User: The target is a HicB family protein from Myxococcus, possibly just one domain of it, and the binder is an antibody Fv.

Target sequence: MNCTRRPQLFFKSTPGGPLGWRTTIRAEGLPEVKEDGRNSDEAKTLAYASLQRLVDASEAQGKPLDIEDFDIYVVDDDAEGAQ

Starting Fv: VH: QVQLQQSGADLVRPGASVKLSCTASGFIFENHFMHWVKQRPEQGLEWIGRILPEVGVSKYAPKFQDKATLTADTSSNTAYLQLSSLTSEDTAVYYCGRSKYLDSWGQGTTLTVSS VL: DIVMTQSQKLMSTSVGDRVSITCKASQIINRKLAWYQQKPGQSPKPLIYLASSRQTGVPDRFTGSGSGTDFTLTINNVQSDDLADYFCLQAYSTQRTFGAGTKLELK

Computed backbone of the complex, before any changes:
């Protein structure tokens, strides 16, 4: 018996990197996305834009991806006053 | 019990903007994609876009890219659809829906754009 | 855009009948299709997701089938409460698209 599990996507936003904030997105089956921003919102926005480009590229090749198929986990250092 | 409660009917003039709301209860709001759908009798159902409230990122159908703005407020469990530069073509019923297969729908908000 | 075609705009039926409503995608969408029921003045009611999985509370007489491009919603033993509009949704791509709907009415 085989159980099909949902692929996982990890969205992580932390202080660091050359601009002050870094957002990474690790989704099963896709290249890692890493973007830097001067603040948390900029880094997140850029990272999502990069993820969307990967999704759009896959769709253009006849292999649509829908990130709603993923179990999404978020670690956001800005949200709880971390560090 | 999952519920999506939408704001009431609105009558607005051409050229204005409007912000429609969709308040969620009975589930963890920030972890679910929230979708918006436009319905007109002759054009049927049209997907506007979706947003993930926890991250605040959205995607739009090309037709609505310059018309609609999706936002969400996780502290109030509310998703918003803002429509700009209103014309008679924006007269419709607007629904919010939850998750990939829109497994819960709000009751709809009727928007009338009239001179 | 993935176009979803429901070729039957109107179907007449009688209580107790078996009715099949079809939906065709302009490309392969595997099984990422949902069905909805809508009555005048009401929001859509979810019926089926992933082509054949019933939403909670949907009676057994509603069944979904199909894969790829051709999908069918079958209503067995039609009841008067089943007279409504029915439409499909593809969720294969980020941009969702809907069928134009099929109205089921009493003969």
């Amino acid at each position: 018996m085989n159980c099909t599990r949902r692929p996982q996507l990890f969205f992580k936003s932390t202080p660091g990197g050359p601009l002050g904030w870094r957002t990474t997105i690790r989704a099963e089956g896709l290249p890692e996305v890493k973007e830097d921003g001067r603040n948390s919102d900029e880094a997140k926005t850029l990272a999502y834009a990069s993820l969307q480009r990967l999704v759009d590229a896959s769709e253009a090749q006849g292999k649509p991806l829908d990130i709603e198929d993923f179990d999404i986990y978020v670690v956001d250092d800005d949200a709880e006053g971390a560090q | 019990q999952v519920q999506l409660q939408q704001s009431g009917a609105d009558l607005v003039r051409p050229g204005a903007s409007v912000k429609l709301s969709c308040t969620a209860s009975g589930f963890i709001f920030e972890n679910h994609f929230m979708h918006w759908v436009k319905q007109r009798p002759e054009q049927g159902l049209e997907w506007i876009g979706r947003i993930l409230p926890e991250v605040g990122v959205s995607k739009y159908a090309p037709k609505f890219q310059d018309k609609a703005t999706l936002t969400a407020d996780t502290s109030s469990n509310t998703a918003y659809l803002q429509l700009s530069s209103l014309t008679s073509e924006d007269t419709a019923v607007y629904y919010c829906g939850r998750s990939k297969y829109l497994d819960s729908w709000g009751q709809g908000t009727t928007l009338t754009v009239s001179s | 855009d993935i176009v979803m075609t429901q070729s039957q705009k109107l179907m007449s039926t009688s209580v107790g009948d078996r009715v099949s409503i079809t939906c065709k995608a302009s490309q392969i969408i595997n099984r990422k299709l949902a069905w909805y029921q809508q009555k005048p003045g009401q929001s859509p009611k979810p019926l089926i997701y992933l082509a054949s999985s019933r939403q909670t509370g949907v009676p057994d007489r509603f069944t979904g089938s199909g894969s790829g491009t051709d999908f069918t919603l079958t209503i067995n033993n039609v009841q008067s409460d089943d007279l409504a509009d029915y439409f499909c949704l593809q969720a294969y791509s980020t941009q969702r698209t809907f069928g134009a709907g099929t109205k089921l009415e009493l003969k």

Where does the antibody sit?

Expert: The site spans target helix residues K44, T45, Y48, Q52 and I67 to D69, strand residues F11, S13 and I72 to V74, and loop residues D66 and D76. Numbering is sequential along each chain, with no antibody scheme. Every structure and binding outcome here is computed, not measured.

User: True or false: the light-chain A91G mutant binds less tightly than the starting design.

Expert: False; predicted binding is roughly equal. Alanine and glycine each just graze target D66, so the methyl group seems dispensable. The parent sequence, meaning the best design so far, stays unchanged.

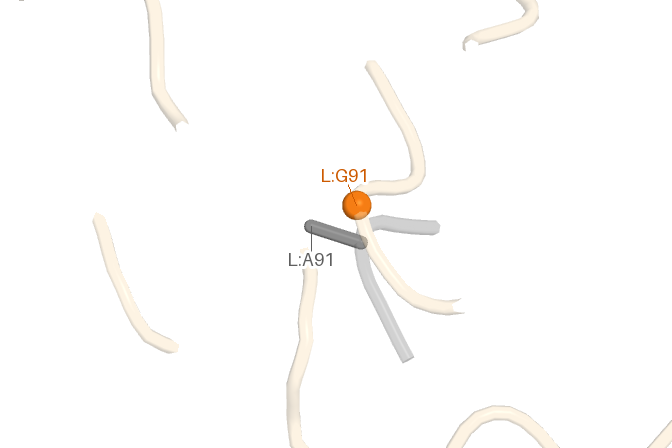
Light-chain A91G, with the old side chain gray and the new orange; target residues, blue in these close-ups, are too distant to appear. The close-ups each come from a single predicted structure, whose polar contacts are dashed; the text goes by what most predictions agree on, which may be fewer bonds.

User: What does heavy-chain F33L do to affinity?

Expert: It sharply reduces predicted affinity. In CDR-H1, the phenylalanine lies against target I67 and E68, whereas the leucine mutant cannot be placed reliably. Leucine is also hydrophobic, but probably cannot replace the ring's broad, flat surface.

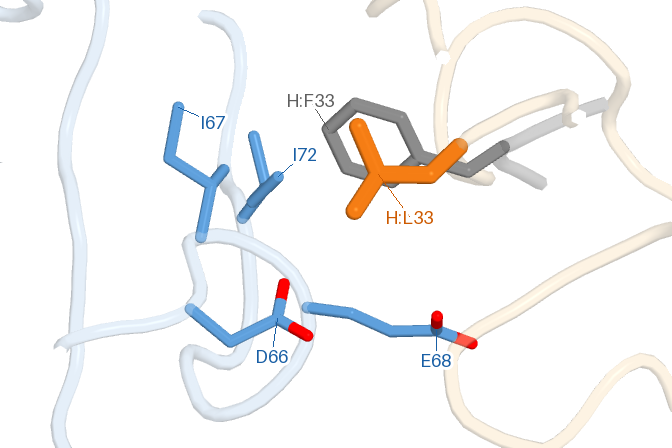
Heavy-chain F33L with target D66, I67, E68 and I72.

User: In what direction, if any, would light-chain S93R move binding?

Expert: It is predicted to stay put. Serine skims target E59 and P64, and arginine forms a salt bridge with E59. Perhaps the cost of desolvating and ordering the arginine cancels the attraction.

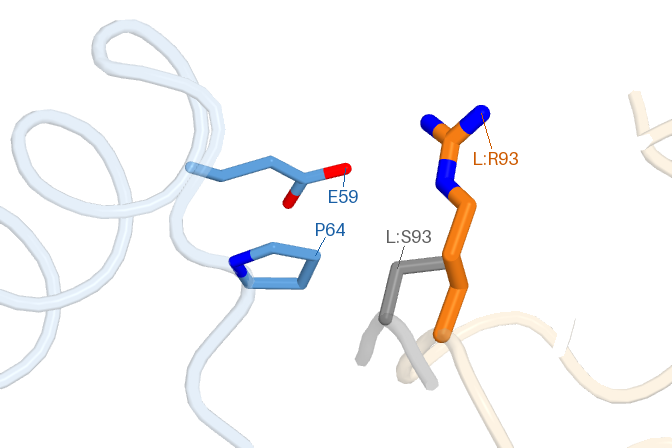
Light-chain S93R with target E59 and P64.

User: Does the antibody bind better with heavy-chain S99H?

Expert: No, modelled binding is about the same. This CDR-H3 position only brushes target E68 with either side chain, so the larger histidine adds no evident grip.

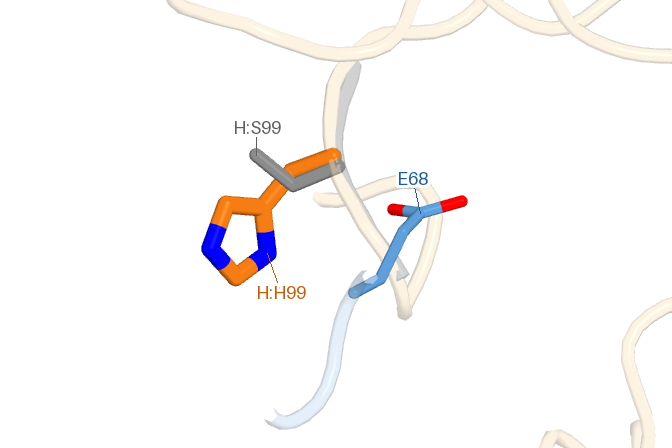
Heavy-chain S99H beside target E68.

User: True or false: light-chain Y92S weakens binding.

Expert: False; the prediction hardly changes. Tyrosine rests on target P64, while serine makes no lasting contact. Elsewhere, heavy-chain E54 gains a salt bridge with target K44. Either that compensates or the proline contact matters little.

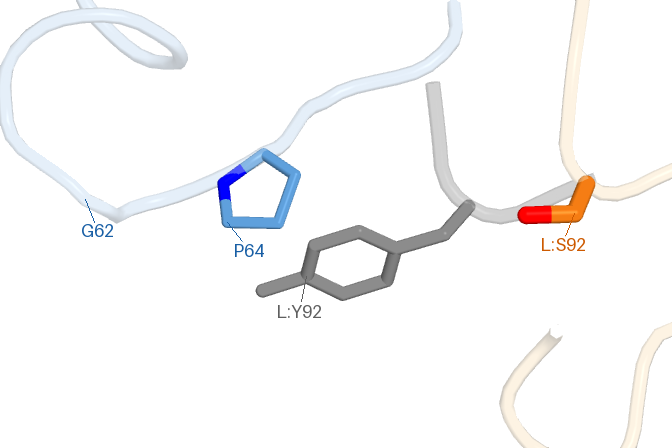
Light-chain Y92S with target G62 and P64.

User: What happens to affinity with heavy-chain H35D?

Expert: Computed affinity falls. The histidine hydrogen-bonds to target E68, and with aspartate no dependable complex emerges. The swap likely trades a hydrogen-bond donor for a charge that repels the glutamate.

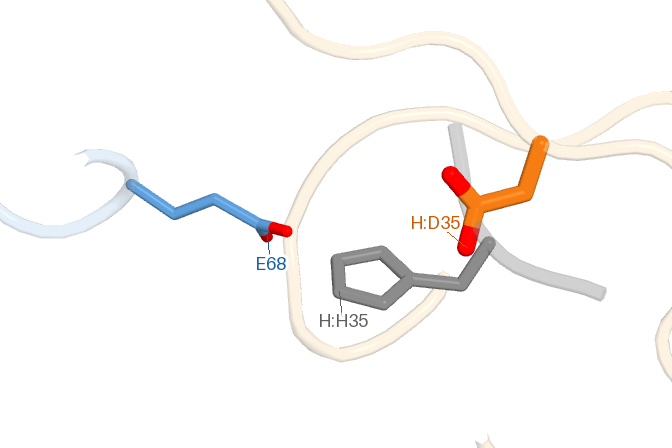
Heavy-chain H35D beside target E68.

User: Which way would heavy-chain F33Q move binding?

Expert: Steeply downward, by prediction. Polar, flexible glutamine replaces the ring covering target I67 and E68, and the binding mode becomes uncertain. Together with leucine, this suggests a need for aromatic shape here.

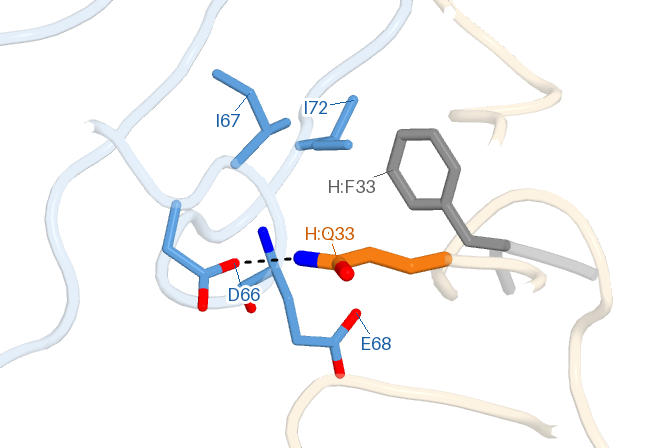
Heavy-chain F33Q with target D66, I67, E68 and I72.

User: Is binding better with heavy-chain S58G?

Expert: Yes, it is predicted to be better, and this mutant becomes the parent sequence. Neither residue keeps contact with the target. Nearby, heavy-chain E54 gains a salt bridge with target K44, while heavy-chain K59 loses its bridge to target D56. Glycine may let CDR-H2 settle differently, but these contacts alone don't explain the gain.

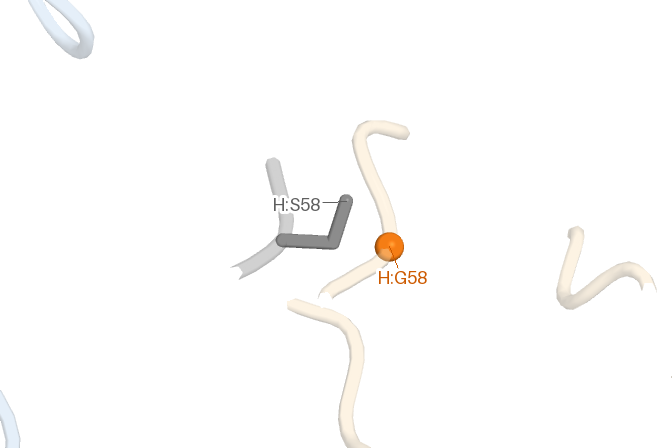
Heavy-chain S58G, with no target residue near enough to draw.

User: True or false: adding heavy-chain K100G loosens binding.

Expert: True, it is expected to bind less tightly. This CDR-H3 lysine forms salt bridges with target D66 and D69 and lies along E68 and D69. Glycine keeps only the backbone hydrogen bond to E68, suggesting that the long, positive side chain matters on this acidic patch.

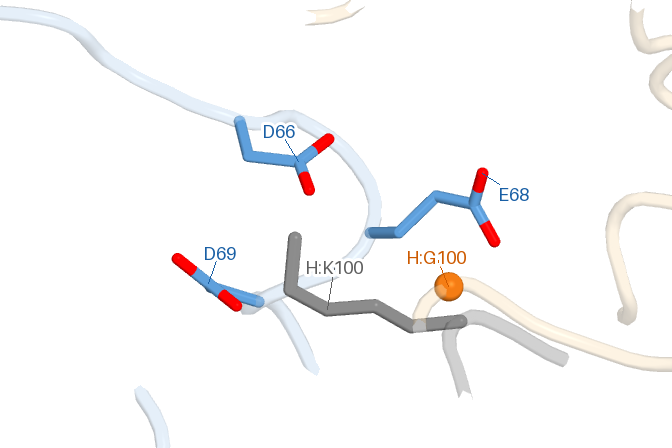
Heavy-chain K100G with target D66, E68 and D69.

User: What does heavy-chain R50F do to affinity?

Expert: It lowers predicted affinity. The CDR-H2 arginine pairs with the charges of target D66 and E68 and presses against E68. Phenylalanine keeps only the packing, and a wholly nonpolar ring may be a poor neighbour for those carboxylates.

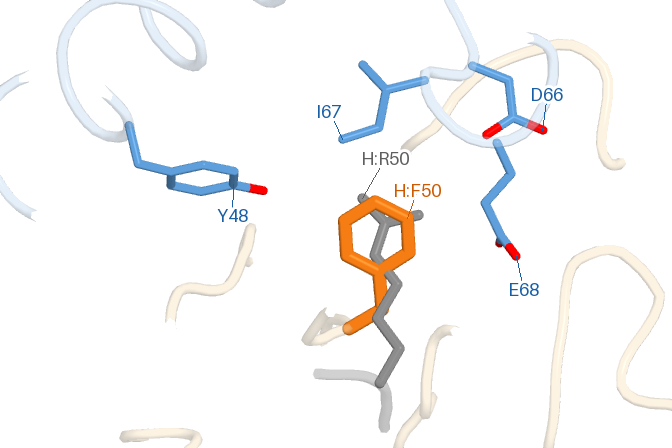
Heavy-chain R50F with target Y48, D66, I67 and E68.

User: In what direction would heavy-chain N31Y shift binding?

Expert: Downward, in the model. Asparagine hydrogen-bonds to the backbone of target I72 and contacts I72 and V74; tyrosine retains only V74. Heavy-chain K59 regains its bridge to target D56, and light-chain K32 leans on target D69, but these apparently don't make up for losing a small amide suited to the strand's backbone.

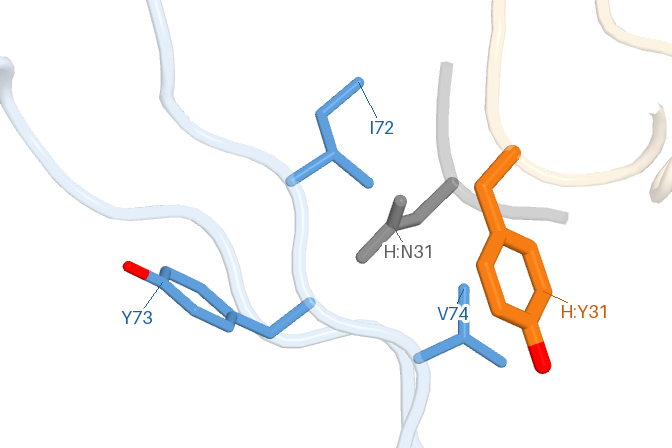
Heavy-chain N31Y with target I72, Y73 and V74.

User: Does the antibody bind better with heavy-chain V55E?

Expert: No, predicted binding is far worse. Valine nestles against target F11 and Y48, and the glutamate mutant finds no convincing placement. Burying a charge against those aromatic rings is probably costly.

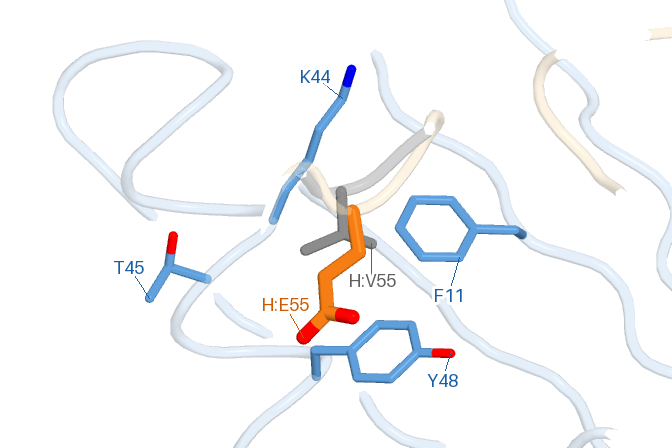
Heavy-chain V55E with target F11, K44, T45 and Y48.

User: True or false: the heavy-chain V57N mutant binds less tightly than the parent sequence.

Expert: False; computed binding is similar. Here valine only grazes target T45, and asparagine grazes T45 and Y48, so the position seems peripheral enough to accept polarity. Heavy-chain N31 gains a hydrogen bond to the backbone of target V74, without clear benefit.

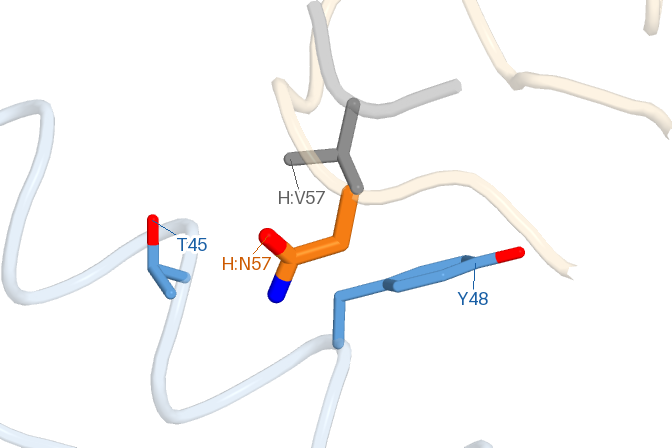
Heavy-chain V57N with target T45 and Y48.

User: How does light-chain S53R affect affinity?

Expert: It leaves predicted affinity essentially alone. In CDR-L2, serine skims target N2, and arginine reaches C3. Chain ends are often mobile, so touching this one may be worth little.

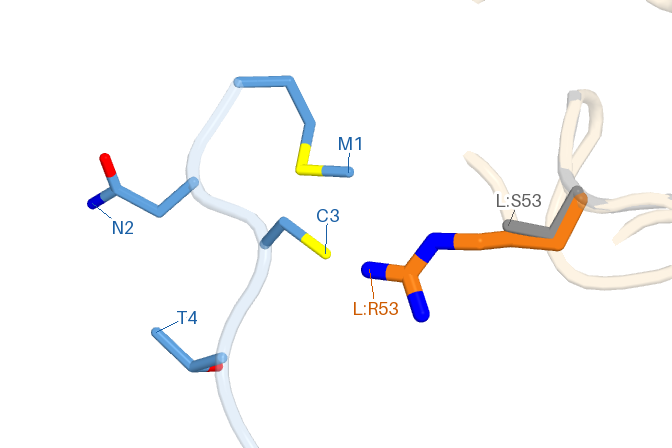
Light-chain S53R with target M1, N2, C3 and T4.

User: Which way, if any, would heavy-chain R50Y move binding?

Expert: Strongly upward, by prediction, so it joins S58G in the parent sequence. Tyrosine stays against target E68 but gives up arginine's salt bridges to D66 and E68. Heavy-chain L52 now meets target Y48, while light-chain Y92 leaves target P64 and light-chain R96 loses its bridge to target D66.

Phenylalanine fares worse here, which points to the hydroxyl. It may make the ring more compatible with acidic neighbours, though it shows no hydrogen bond to the target in this model.

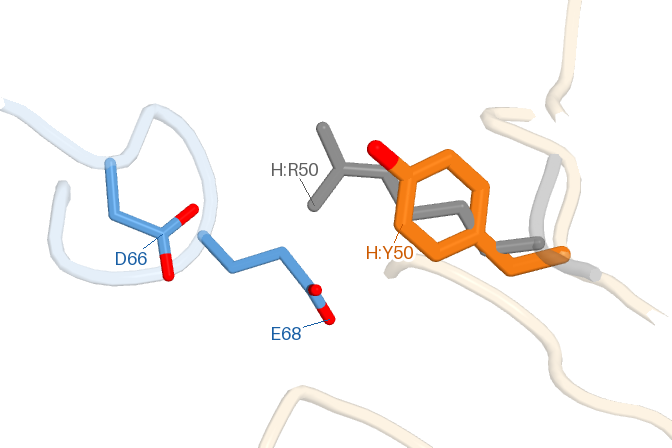
Heavy-chain R50Y with target D66 and E68.

User: Is binding better with light-chain A91T?

Expert: No, it is expected to be much worse. Threonine, like alanine, hardly reaches target D66, but the interface shifts. Heavy-chain Y50 gains a hydrogen bond to target Y48, and light-chain Y92 and R96 recover target P64 and D66, respectively. Meanwhile, heavy-chain N31 loses its hydrogen bond and packing with target I72, and heavy-chain L52 leaves target Y48. Since glycine is tolerated in the starting design, the branched side chain may crowd its neighbours and displace the heavy-chain contacts.

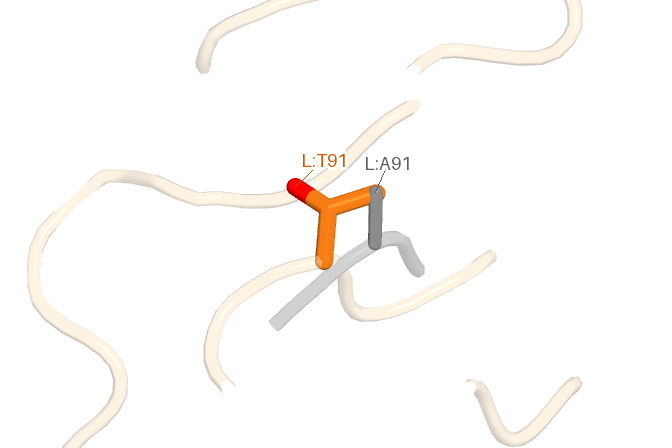
Light-chain A91T, with no target residue within drawing range.

User: True or false: heavy-chain E54Y weakens binding.

Expert: False; it is predicted to bind more tightly and is carried forward. Glutamate contacts target F11 and V74 and forms a salt bridge with K44. Tyrosine keeps F11 and V74, lies along K44 and makes a backbone hydrogen bond with it. Heavy-chain E30 also settles onto target V74. Covering this largely nonpolar surface seems to outweigh the charge pair.

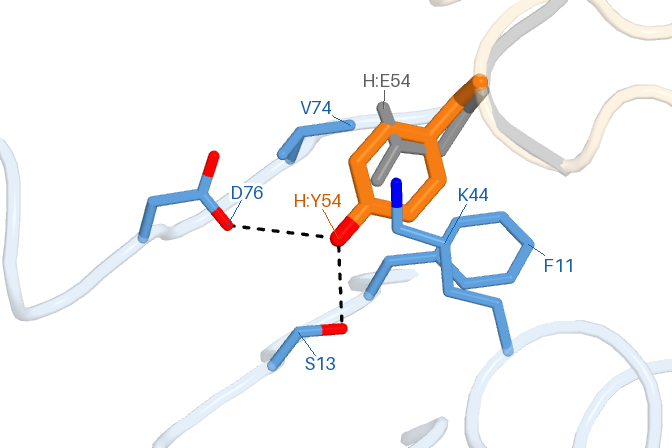
Heavy-chain E54Y with target F11, S13, K44, V74 and D76.

User: Which design comes out best overall?

Expert: The heavy-chain R50Y/E54Y/S58G mutant, which has a confidently modelled interface and far better predicted binding than the start.

Final Fv: VH: QVQLQQSGADLVRPGASVKLSCTASGFIFENHFMHWVKQRPEQGLEWIGYILPYVGVGKYAPKFQDKATLTADTSSNTAYLQLSSLTSEDTAVYYCGRSKYLDSWGQGTTLTVSS VL: DIVMTQSQKLMSTSVGDRVSITCKASQIINRKLAWYQQKPGQSPKPLIYLASSRQTGVPDRFTGSGSGTDFTLTINNVQSDDLADYFCLQAYSTQRTFGAGTKLELK

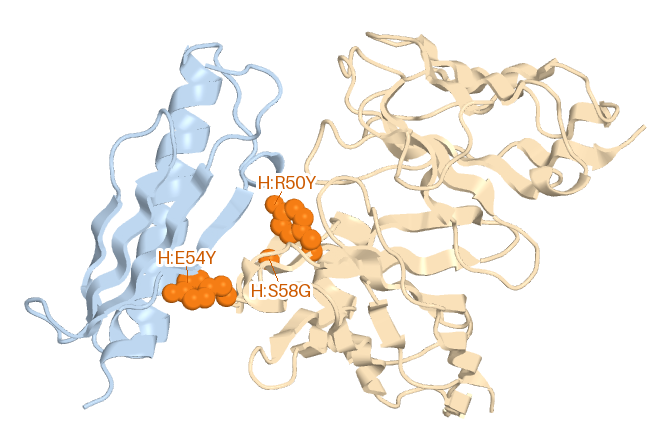
The final complex, with the target pale blue, the antibody pale orange and side chains that differ from the start as orange spheres.

User: What does this target want from a binder?

Expert: The predictions favor nonpolar cover for target F11, Y48, I67, I72 and V74, supplied by heavy-chain F33, L52, Y54 and V55. Heavy-chain N31 fits the strand at target I72, and glycine at heavy-chain 58 helps, apparently indirectly.

For the acidic patch of target D66, E68 and D69, they favor a hydrogen-bond donor at heavy-chain 35 and lysine at heavy-chain 100, with light-chain K32 and R96 also supplying positive charge. At heavy-chain 50, however, tyrosine outperforms both arginine and phenylalanine.

They argue against acids at heavy-chain 35 or 55, losing the ring at heavy-chain 33, a bulky ring at heavy-chain 31, and anything larger than alanine at light-chain 91, judging by threonine. Extra peripheral contacts, such as those from arginine at light-chain 53 or 93, bring no clear predicted gain.